User: The target is 220_t:CDS:1, from Funneliformis.

Target sequence: MNRQRNNRAANNQNRRDRVVERDNLVANINRARIFPPYVQNPNRILSLLRRNSRRPKRKYHGYDLIYVITKEEARIHNHVTDDIIVRNVANVLWRESTRGQKEQYISLARDVNYLI

Starting binder: MKTLSAEDFKEALQKAFDELGLNFKIDSVEIYDIEFKDGLISYDVFVMAKDEDNMDAALLVLADQLSDNPNVEEVYLEGGGQHISFEITLPAQ

Modelled complex:
């Protein structure tokens, strides 16, 4: 088991590096594939959700959907798989999205929840 | 019949967090499903913290407190420690 030894200066640099990586991914991710989500089939979305969870939820929120779509886009097209970075980007995308953009995901989540 | 709003939950949750001494600030609350059954109302609630570092410890305490509440089920801490979701069942008014 390898543990990176940290001191205050290294911890501050790692935090700044993650902010830069998050901001880079936010700037480079293809928003046309996020808003609206490029996957519209609830069965395909449910498959993505199940691959990314060891404990399936009884109900999914629209955020859960933008997270897995962001994760797939980041992996395939941006070559980013660090889950801390991907989750932070999904949080930014969700927080900055308009009400209408959120409703695209919330409505799709309702369709997914009917399947489970 | 009257249901609770997202703002009602945000105010109640923030008050409870402050009373626990948690340095946790709620950014938003969303109710994403409401189910009415047998004189009870069940809410599916999503809580997002403000985008701040080091929220994991406070959210873990919150998740433990929510899991201990007999009216609360399906507690999930996700989003890199920046959000929590749960189901809460309350008497209809």
């Amino acid at each position: 088991m390898n543990r990176q030894r940290n001191n205050r200066a290294a911890n501050n640099q790692n935090r700044r590096d993650r902010v830069v990586e998050r901001d880079n991914l936010v700037a480079n991710i293809n928003r046309a594939r996020i808003f609206p989500p490029y996957v519209q089939n609830p069965n395909r979305i449910l498959s993505l959700l199940r691959r990314n969870s060891r404990r399936p939820k009884r109900k999914y929120h629209g955020y859960d959907l933008i997270y897995v779509i962001t994760k797939e886009e980041a992996r395939i097209h941006n070559h980013v798989t660090d889950d801390i970075i991907v989750r932070n980007v999904a949080n930014v995308l969700w927080r900055e999205s308009t009400r209408g953009q959120k409703e695209q995901y919330i409505s799709l989540a309702r369709d997914v929840n009917y399947l489970i | 019949m009257k249901t609770l709003s997202a703002e009602d939950f945000k105010e109640a949750l923030q008050k409870a967090f402050d009373e626990l001494g948690l340095n946790f600030k709620i950014d938003s609350v969303e109710i994403y499903d409401i189910e009415f059954k047998d004189g009870l109302i069940s809410y599916d609630v999503f809580v997002m913290a403000k985008d701040e570092d080091n929220m994991d410890a406070a959210l873990l305490v919150l998740a433990d407190q929510l899991s201990d509440n007999p009216n609360v089920e399906e507690v999930y801490l996700e989003g890199g420690g920046q959000h929590i979701s749960f189901e809460i069942t309350l008497p209809a008014q």

Advisor: All structures and binding outcomes discussed here come from computational prediction, not from measurement.

User: What does L60H/Q82E do to the binder in the first round?

Advisor: It is expected to reduce affinity sharply, and the complex can no longer be modelled with confidence. Binder L60 had no stable contact, but Q82, in a loop, hydrogen-bonded to target N88 and N91. Glutamate cannot donate hydrogen bonds as glutamine does, which may matter, though either substitution could be responsible.

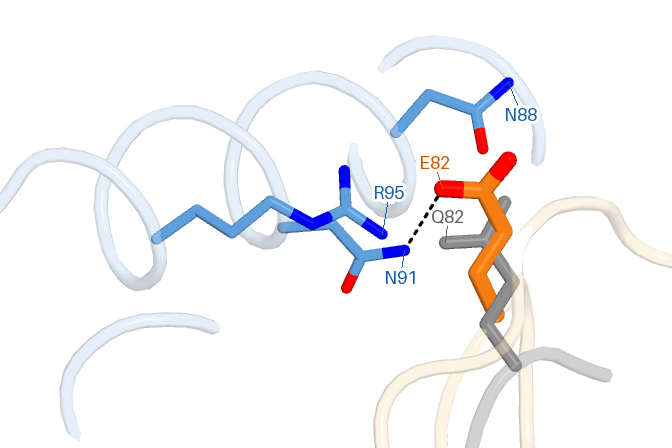
Q82E near target N88, N91 and R95, with the old side chain gray, the new one orange and target residues blue. The close-ups each come from a single predicted structure, whose polar contacts are dashed; the text goes by what most predictions agree on, which may be fewer bonds.

User: What about D27E/L66K?

Advisor: This pair is predicted to be strongly deleterious, leaving no reliable binding mode. Binder D27, on strand 1, only grazed target R95, and the loop residue L66 made no lasting contact, so the interface offers little explanation.

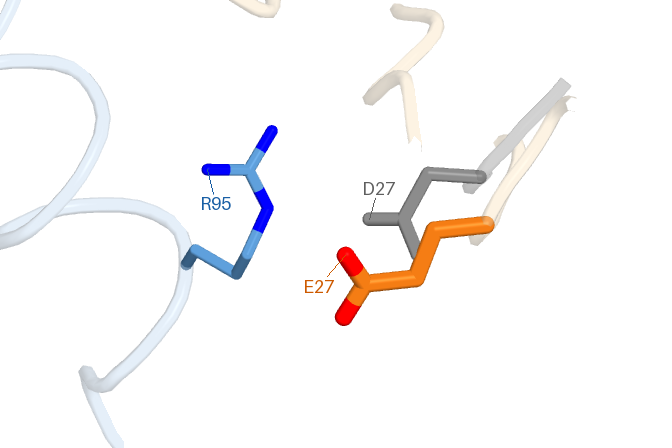
D27E overlaid on the earlier pose, beside target R95.

User: And D44Q/L60H?

Advisor: The prediction is neutral, so the starting design remains the incumbent. On binder strand 2, Q44 rests against target K59 where D44 formed a salt bridge, and binder D33 stops packing on that lysine. The charge at 44 seems dispensable. H60 makes no stable contact and is tolerated here, which casts suspicion on Q82E in the first round.

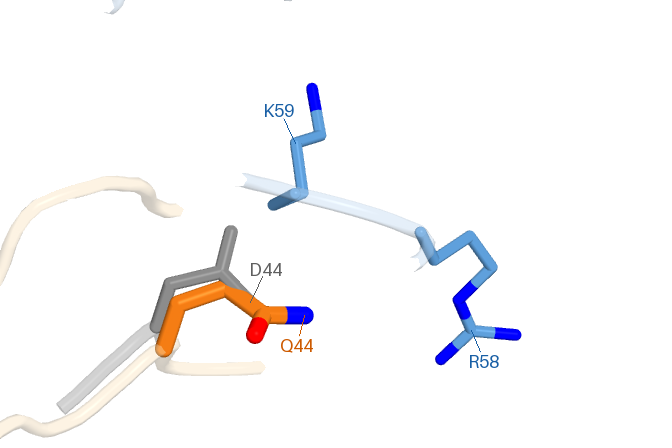
D44Q with target R58 and K59.

User: How does E30D/L60H fare?

Advisor: It outperforms the starting design in silico and becomes the incumbent. On binder strand 1, D30 hydrogen-bonds to and packs against target H61, as E30 did, while binder H60 still has no steady partner. The shorter acid may hold that bond with less flexibility, but the contacts show no clear cause.

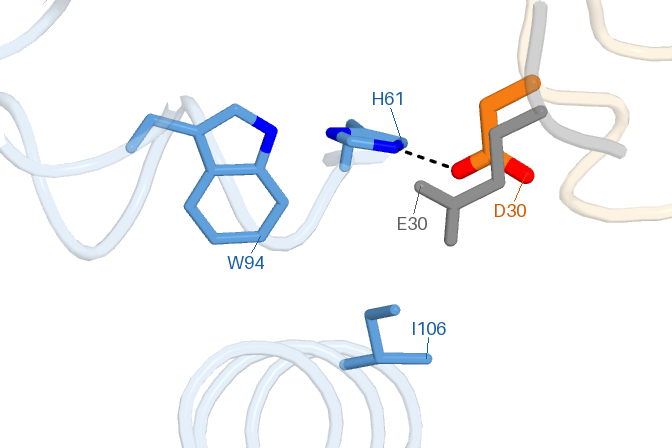
E30D with target H61, W94 and I106.

User: With those carried forward, what does D53Q/E78R do?

Advisor: It is predicted to diminish binding greatly, and no trustworthy pose emerges. Binder D53, in a loop, had no stable contact in the incumbent. E78, on strand 4, formed a salt bridge with target K57 while lying near target D64. Arginine might suit that aspartate, but it plausibly repels the lysine and the generally basic surface.

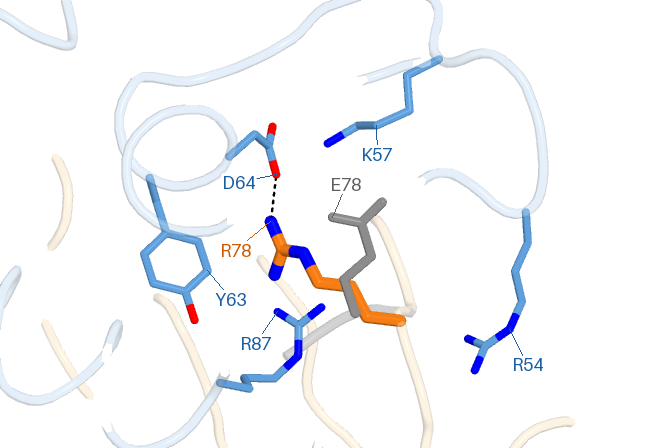
E78R among target R54, K57, Y63, D64 and R87.

User: What happens with F24L/D44Q?

Advisor: This one is expected to enhance affinity, and both substitutions are kept. Binder Q44 gives up the aspartate's salt bridges to target R58 and K59 but packs on K59. Elsewhere, binder D27 gains a salt bridge to target R95 and binder D51 loses one to target R22. The loop residue at 24 stays off the interface. Since D44Q was part of a neutral pair earlier, an indirect effect of F24L is possible, but the background has changed too.

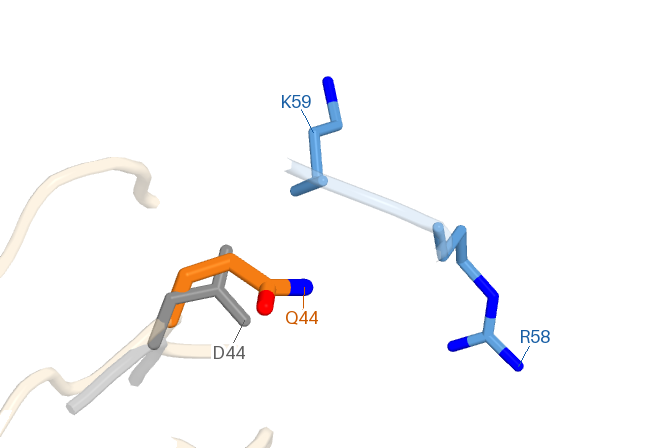
D44Q alongside target R58 and K59.

User: And E74D/Y76K, both on binder strand 4?

Advisor: The variant underperforms the incumbent by a wide margin in silico. Binder E74 formed a salt bridge with target R58, while Y76 lay against target R55 and K57 and hydrogen-bonded to the backbone of P56. Neither replacement keeps a stable contact, and binder E78 loses its salt bridge to target R87. Aspartate is probably too short, and lysine a poor substitute for a ring among positive side chains.

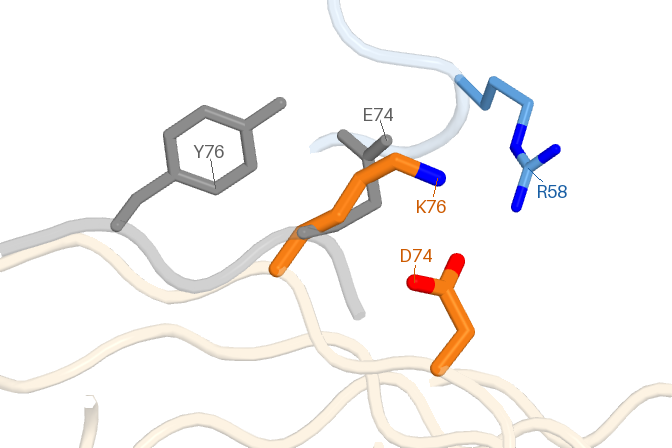
Y76K and E74D near target R58, with the old binder overlaid on the new pose.

User: What about E11R in helix 1 with L62T on strand 3?

Advisor: The pair is predicted to be beneficial and gives the new incumbent. Neither position steadily touches the target before or after, so any effect is presumably indirect. Binder G80 gains a backbone hydrogen bond to target N91, and Q82 packs on target R95. Binder E78 loses its salt bridge with target K57 but also escapes the like charge of target D64.

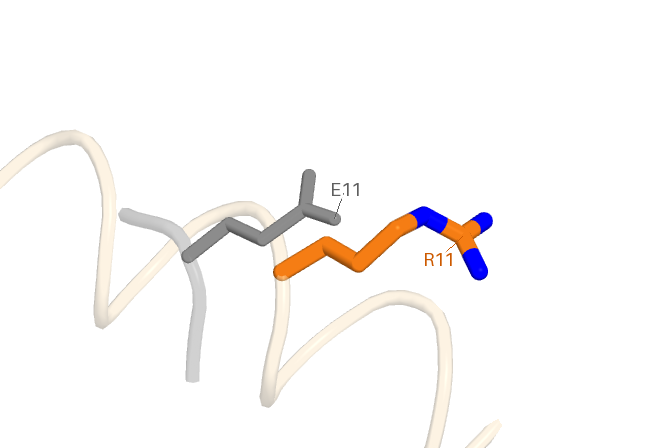
E11R, with no target residue close enough to be drawn.

User: How does L4H/K50R compare?

Advisor: It is predicted to be very harmful. Binder position 4, in a loop, remains off the interface, and R50 on strand 2 just brushes target R95, as the lysine did. The new G80 and Q82 contacts disappear, although binder Q82 hydrogen-bonds to target N88 and N91 again and E78 rejoins target K57. That reshuffling does not clearly account for so large a drop.

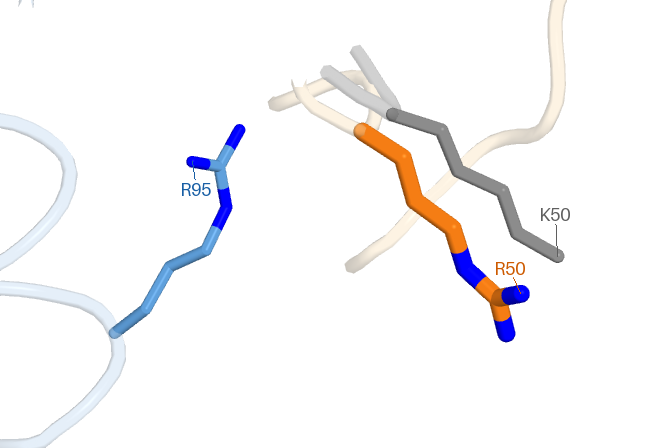
K50R near target R95, with the old binder overlaid on the new pose.

User: And K50R/S67P?

Advisor: A large reduction in affinity is expected. The pose shifts, and binder R50 packs on target R95, bringing like charges together. Binder M48 gains packing on target Y63, and M55 on target R18 and V19, but binder D30, E74 and Y76 stop packing on target H61, R58 and K57, respectively. P67 has no stable contact, though proline could reshape its loop. The cause is not isolated.

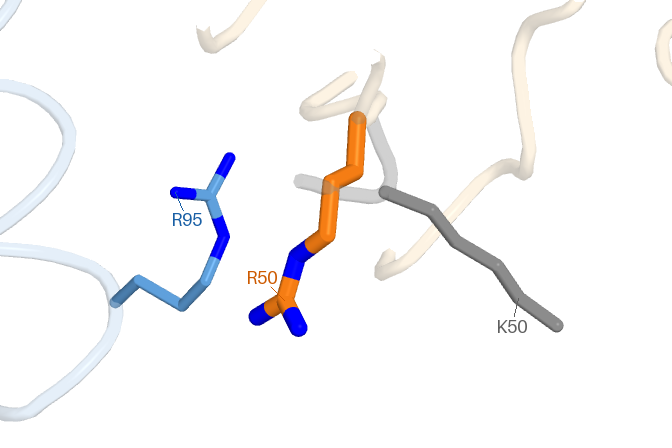
K50R and target R95, with the old binder superimposed on the new pose.

User: What does D27E/H83K do?

Advisor: It is predicted to be highly deleterious, with no dependable placement of the binder. Binder D27 formed a salt bridge with target R95, and H83, on strand 5, packed on target Y63. Lysine removes a ring and adds positive charge near a basic surface. D27E has also been in a poor pair before, so both are suspects.

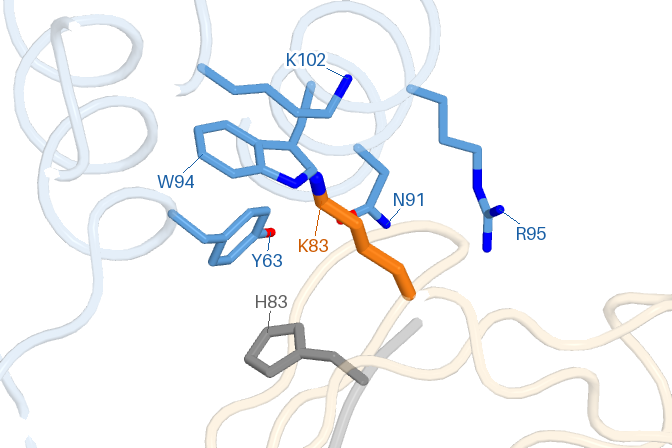
H83K overlaid on the earlier pose, near target Y63, N91, W94 and R95.

User: What about K50R/E73Y?

Advisor: This combination is predicted to boost binding and becomes the incumbent. The pose shifts, and binder D56, on strand 3, gains a salt bridge to target R95, plus packing and a backbone hydrogen bond with target N91. Binder R50 packs on R95 despite their like charges, perhaps offset by D56. The binder gives up the D33 salt bridge to target K59, D30 packing on target H61 and M48 packing on R95. Binder Y73, on strand 4, makes no stable contact. Given the earlier K50R rounds, the arginine's effect seems to depend on its partner substitution.

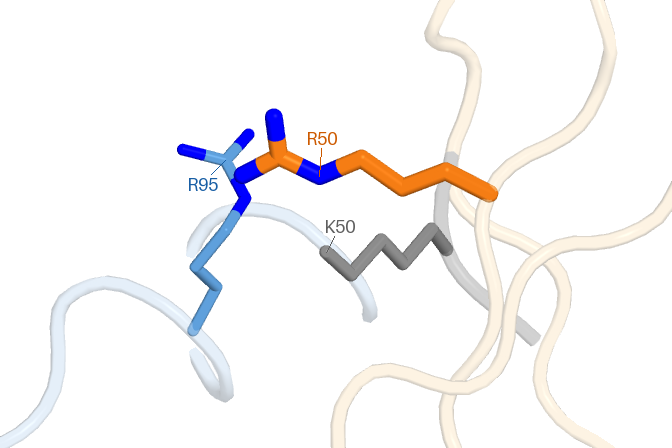
K50R beside target R95, with the old binder laid over the new pose.

User: From there, how does E35Q/D53G fare?

Advisor: It badly underperforms in silico, and the pose becomes uncertain. Binder E35, on strand 1, packed against target R58 and formed a salt bridge with it, which neutral glutamine cannot do. D53 had no lasting contact, but glycine could loosen its loop.

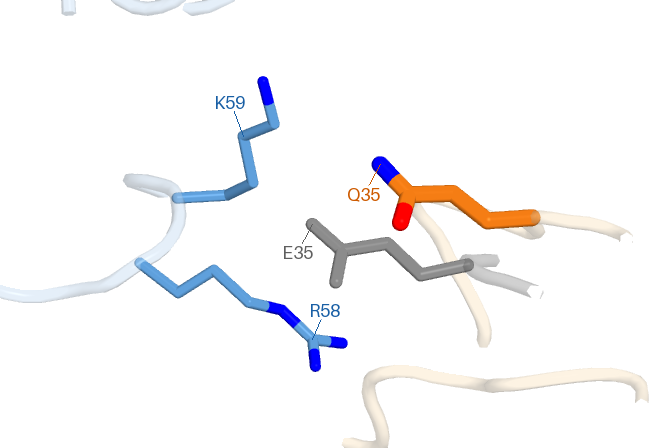
E35Q overlaid on the earlier pose, with target R58 and K59.

User: And E35I/F46L?

Advisor: Binding is predicted to diminish substantially. Binder I35 still packs on target R58, without the salt bridge. On strand 2, L46 still touches target H61 and Y63, but lacks phenylalanine's flat aromatic face. Binder Y32 stops packing on target Y60. New backbone hydrogen bonds from binder Y32, N54 and D56, to target K59, R22 and N88 respectively, apparently do not compensate.

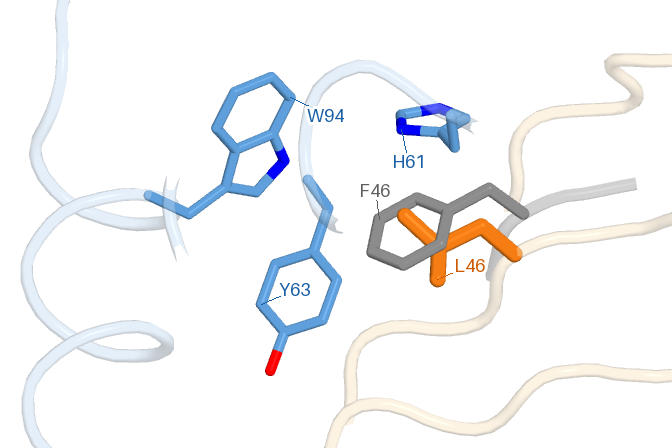
F46L with target H61, Y63 and W94.

User: What happens with D30N/D33E?

Advisor: Affinity is expected to fall steeply, and no convincing complex is predicted. Binder D30 hydrogen-bonded to target H61, while D33, also on strand 1, formed a salt bridge with target R58 and packed on K59. One substitution removes a charge and the other lengthens an acid, so this strand may be sensitive to charge, reach or both.

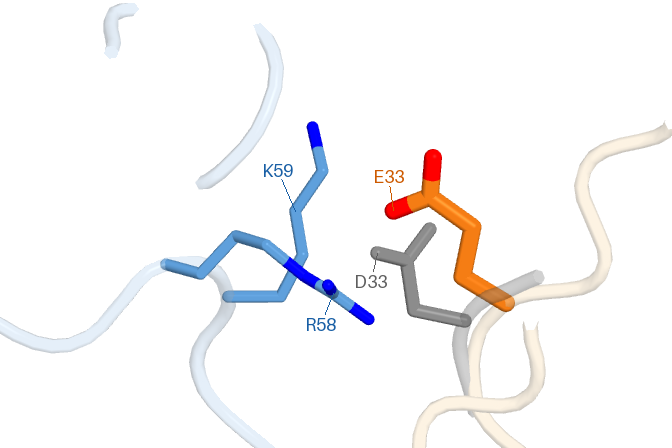
D33E overlaid on the earlier pose, with target R58 and K59.

User: What about F46L/H60N?

Advisor: It is predicted to be severely harmful, with the binding mode unresolved. In the incumbent's pose, binder H60 on strand 3 packs against target K57 and Y63 and hydrogen-bonds to target D64, while F46 lies on target H61 and Y63. The pair removes both rings from Y63, which likely weakens the packing there.

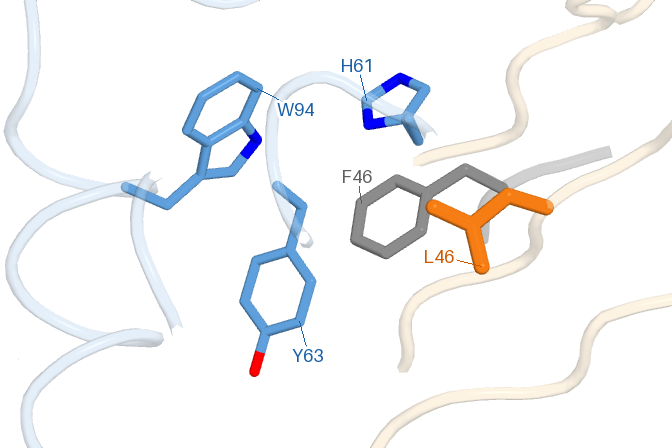
F46L overlaid on the earlier pose, near target H61, Y63 and W94.

User: And L20A/D33R?

Advisor: The variant falls far below the incumbent in silico and has no credible pose. D33R puts a positive binder side chain where an acid paired with target R58, next to K59, so repulsion is plausible. Binder L20, in helix 1, had no steady target contact, but shrinking it could disturb the fold.

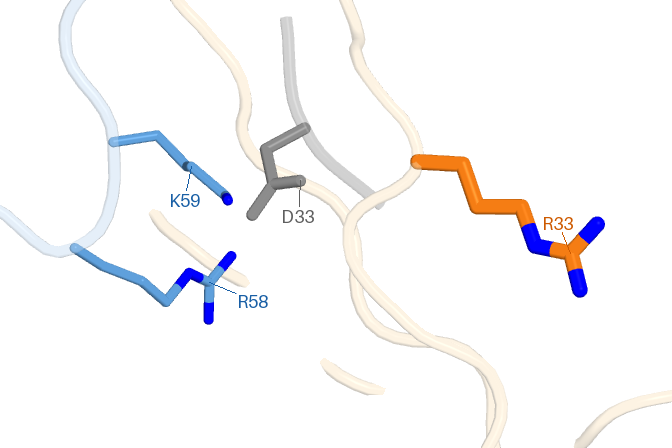
D33R overlaid on the earlier pose, beside target R58 and K59.

User: What does E35R/F46H do?

Advisor: This is predicted to be strongly deleterious, and the binder cannot be placed with confidence. Binder R35 would bring a like charge to target R58, and H46 offers target H61 and Y63 a smaller, more polar ring. Every replacement tried at 35 or 46 has fared poorly, though always alongside another substitution.

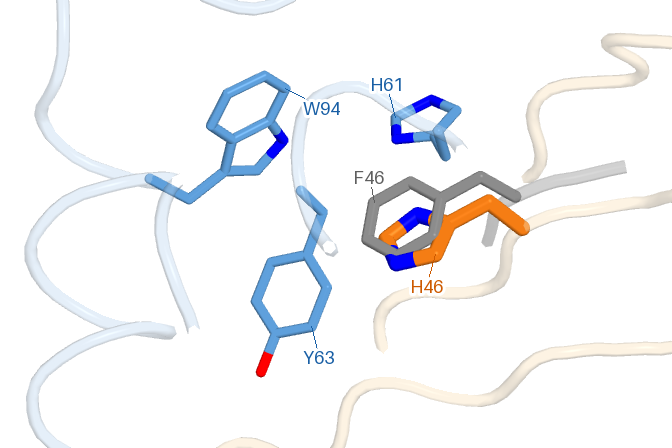
F46H with target H61, Y63 and W94.

User: Which design comes out best, and what does this target want?

Advisor: The best is the incumbent from the K50R/E73Y round, carrying E11R/F24L/E30D/D44Q/K50R/L60H/L62T/E73Y. It far outperforms the starting design in silico, with a confidently predicted interface.

Final binder: MKTLSAEDFKRALQKAFDELGLNLKIDSVDIYDIEFKDGLISYQVFVMARDEDNMDAALHVTADQLSDNPNVYEVYLEGGGQHISFEITLPAQ

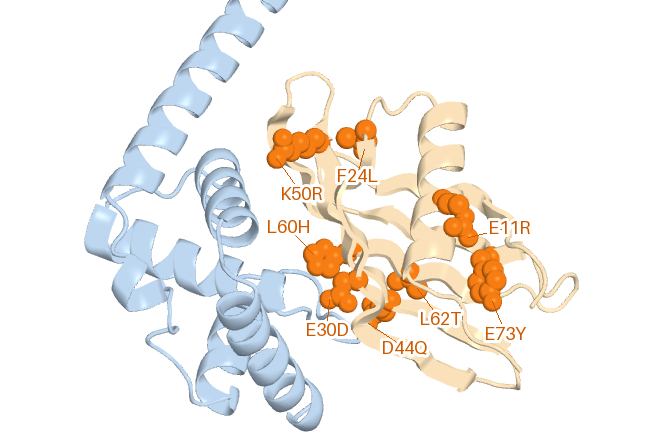
The final complex, with the target pale blue, the binder pale orange and side chains that differ from the start as orange spheres.

The predictions favor a binder sheet that meets the target's basic K57–H61 loop with acids and polar groups. Binder D33 and E35 pair with target R58, supported by hydrogen bonds from S42 and Q44, so position 44 needs no charge. A short acid at binder 30 hydrogen-bonds to target H61.

They also favor rings beside the target's rings: binder Y32 against target K59, Y60 and H61, binder F46 against H61 and Y63, and binder H60 against Y63, where it also bonds to target D64. Binder A58 and M48 add nonpolar packing on target Y63 and W94, respectively, while binder D56 engages target N91 and R95.

The predictions argue against removing or reversing the acids facing target R58, lengthening binder D33, or replacing F46 or H60 with smaller side chains. Added positive charge at the interface generally fares poorly, with R50 an exception that depends on context. Because all substitutions came in pairs, these preferences are inferences, and positions away from the target may matter through their effect on the pose.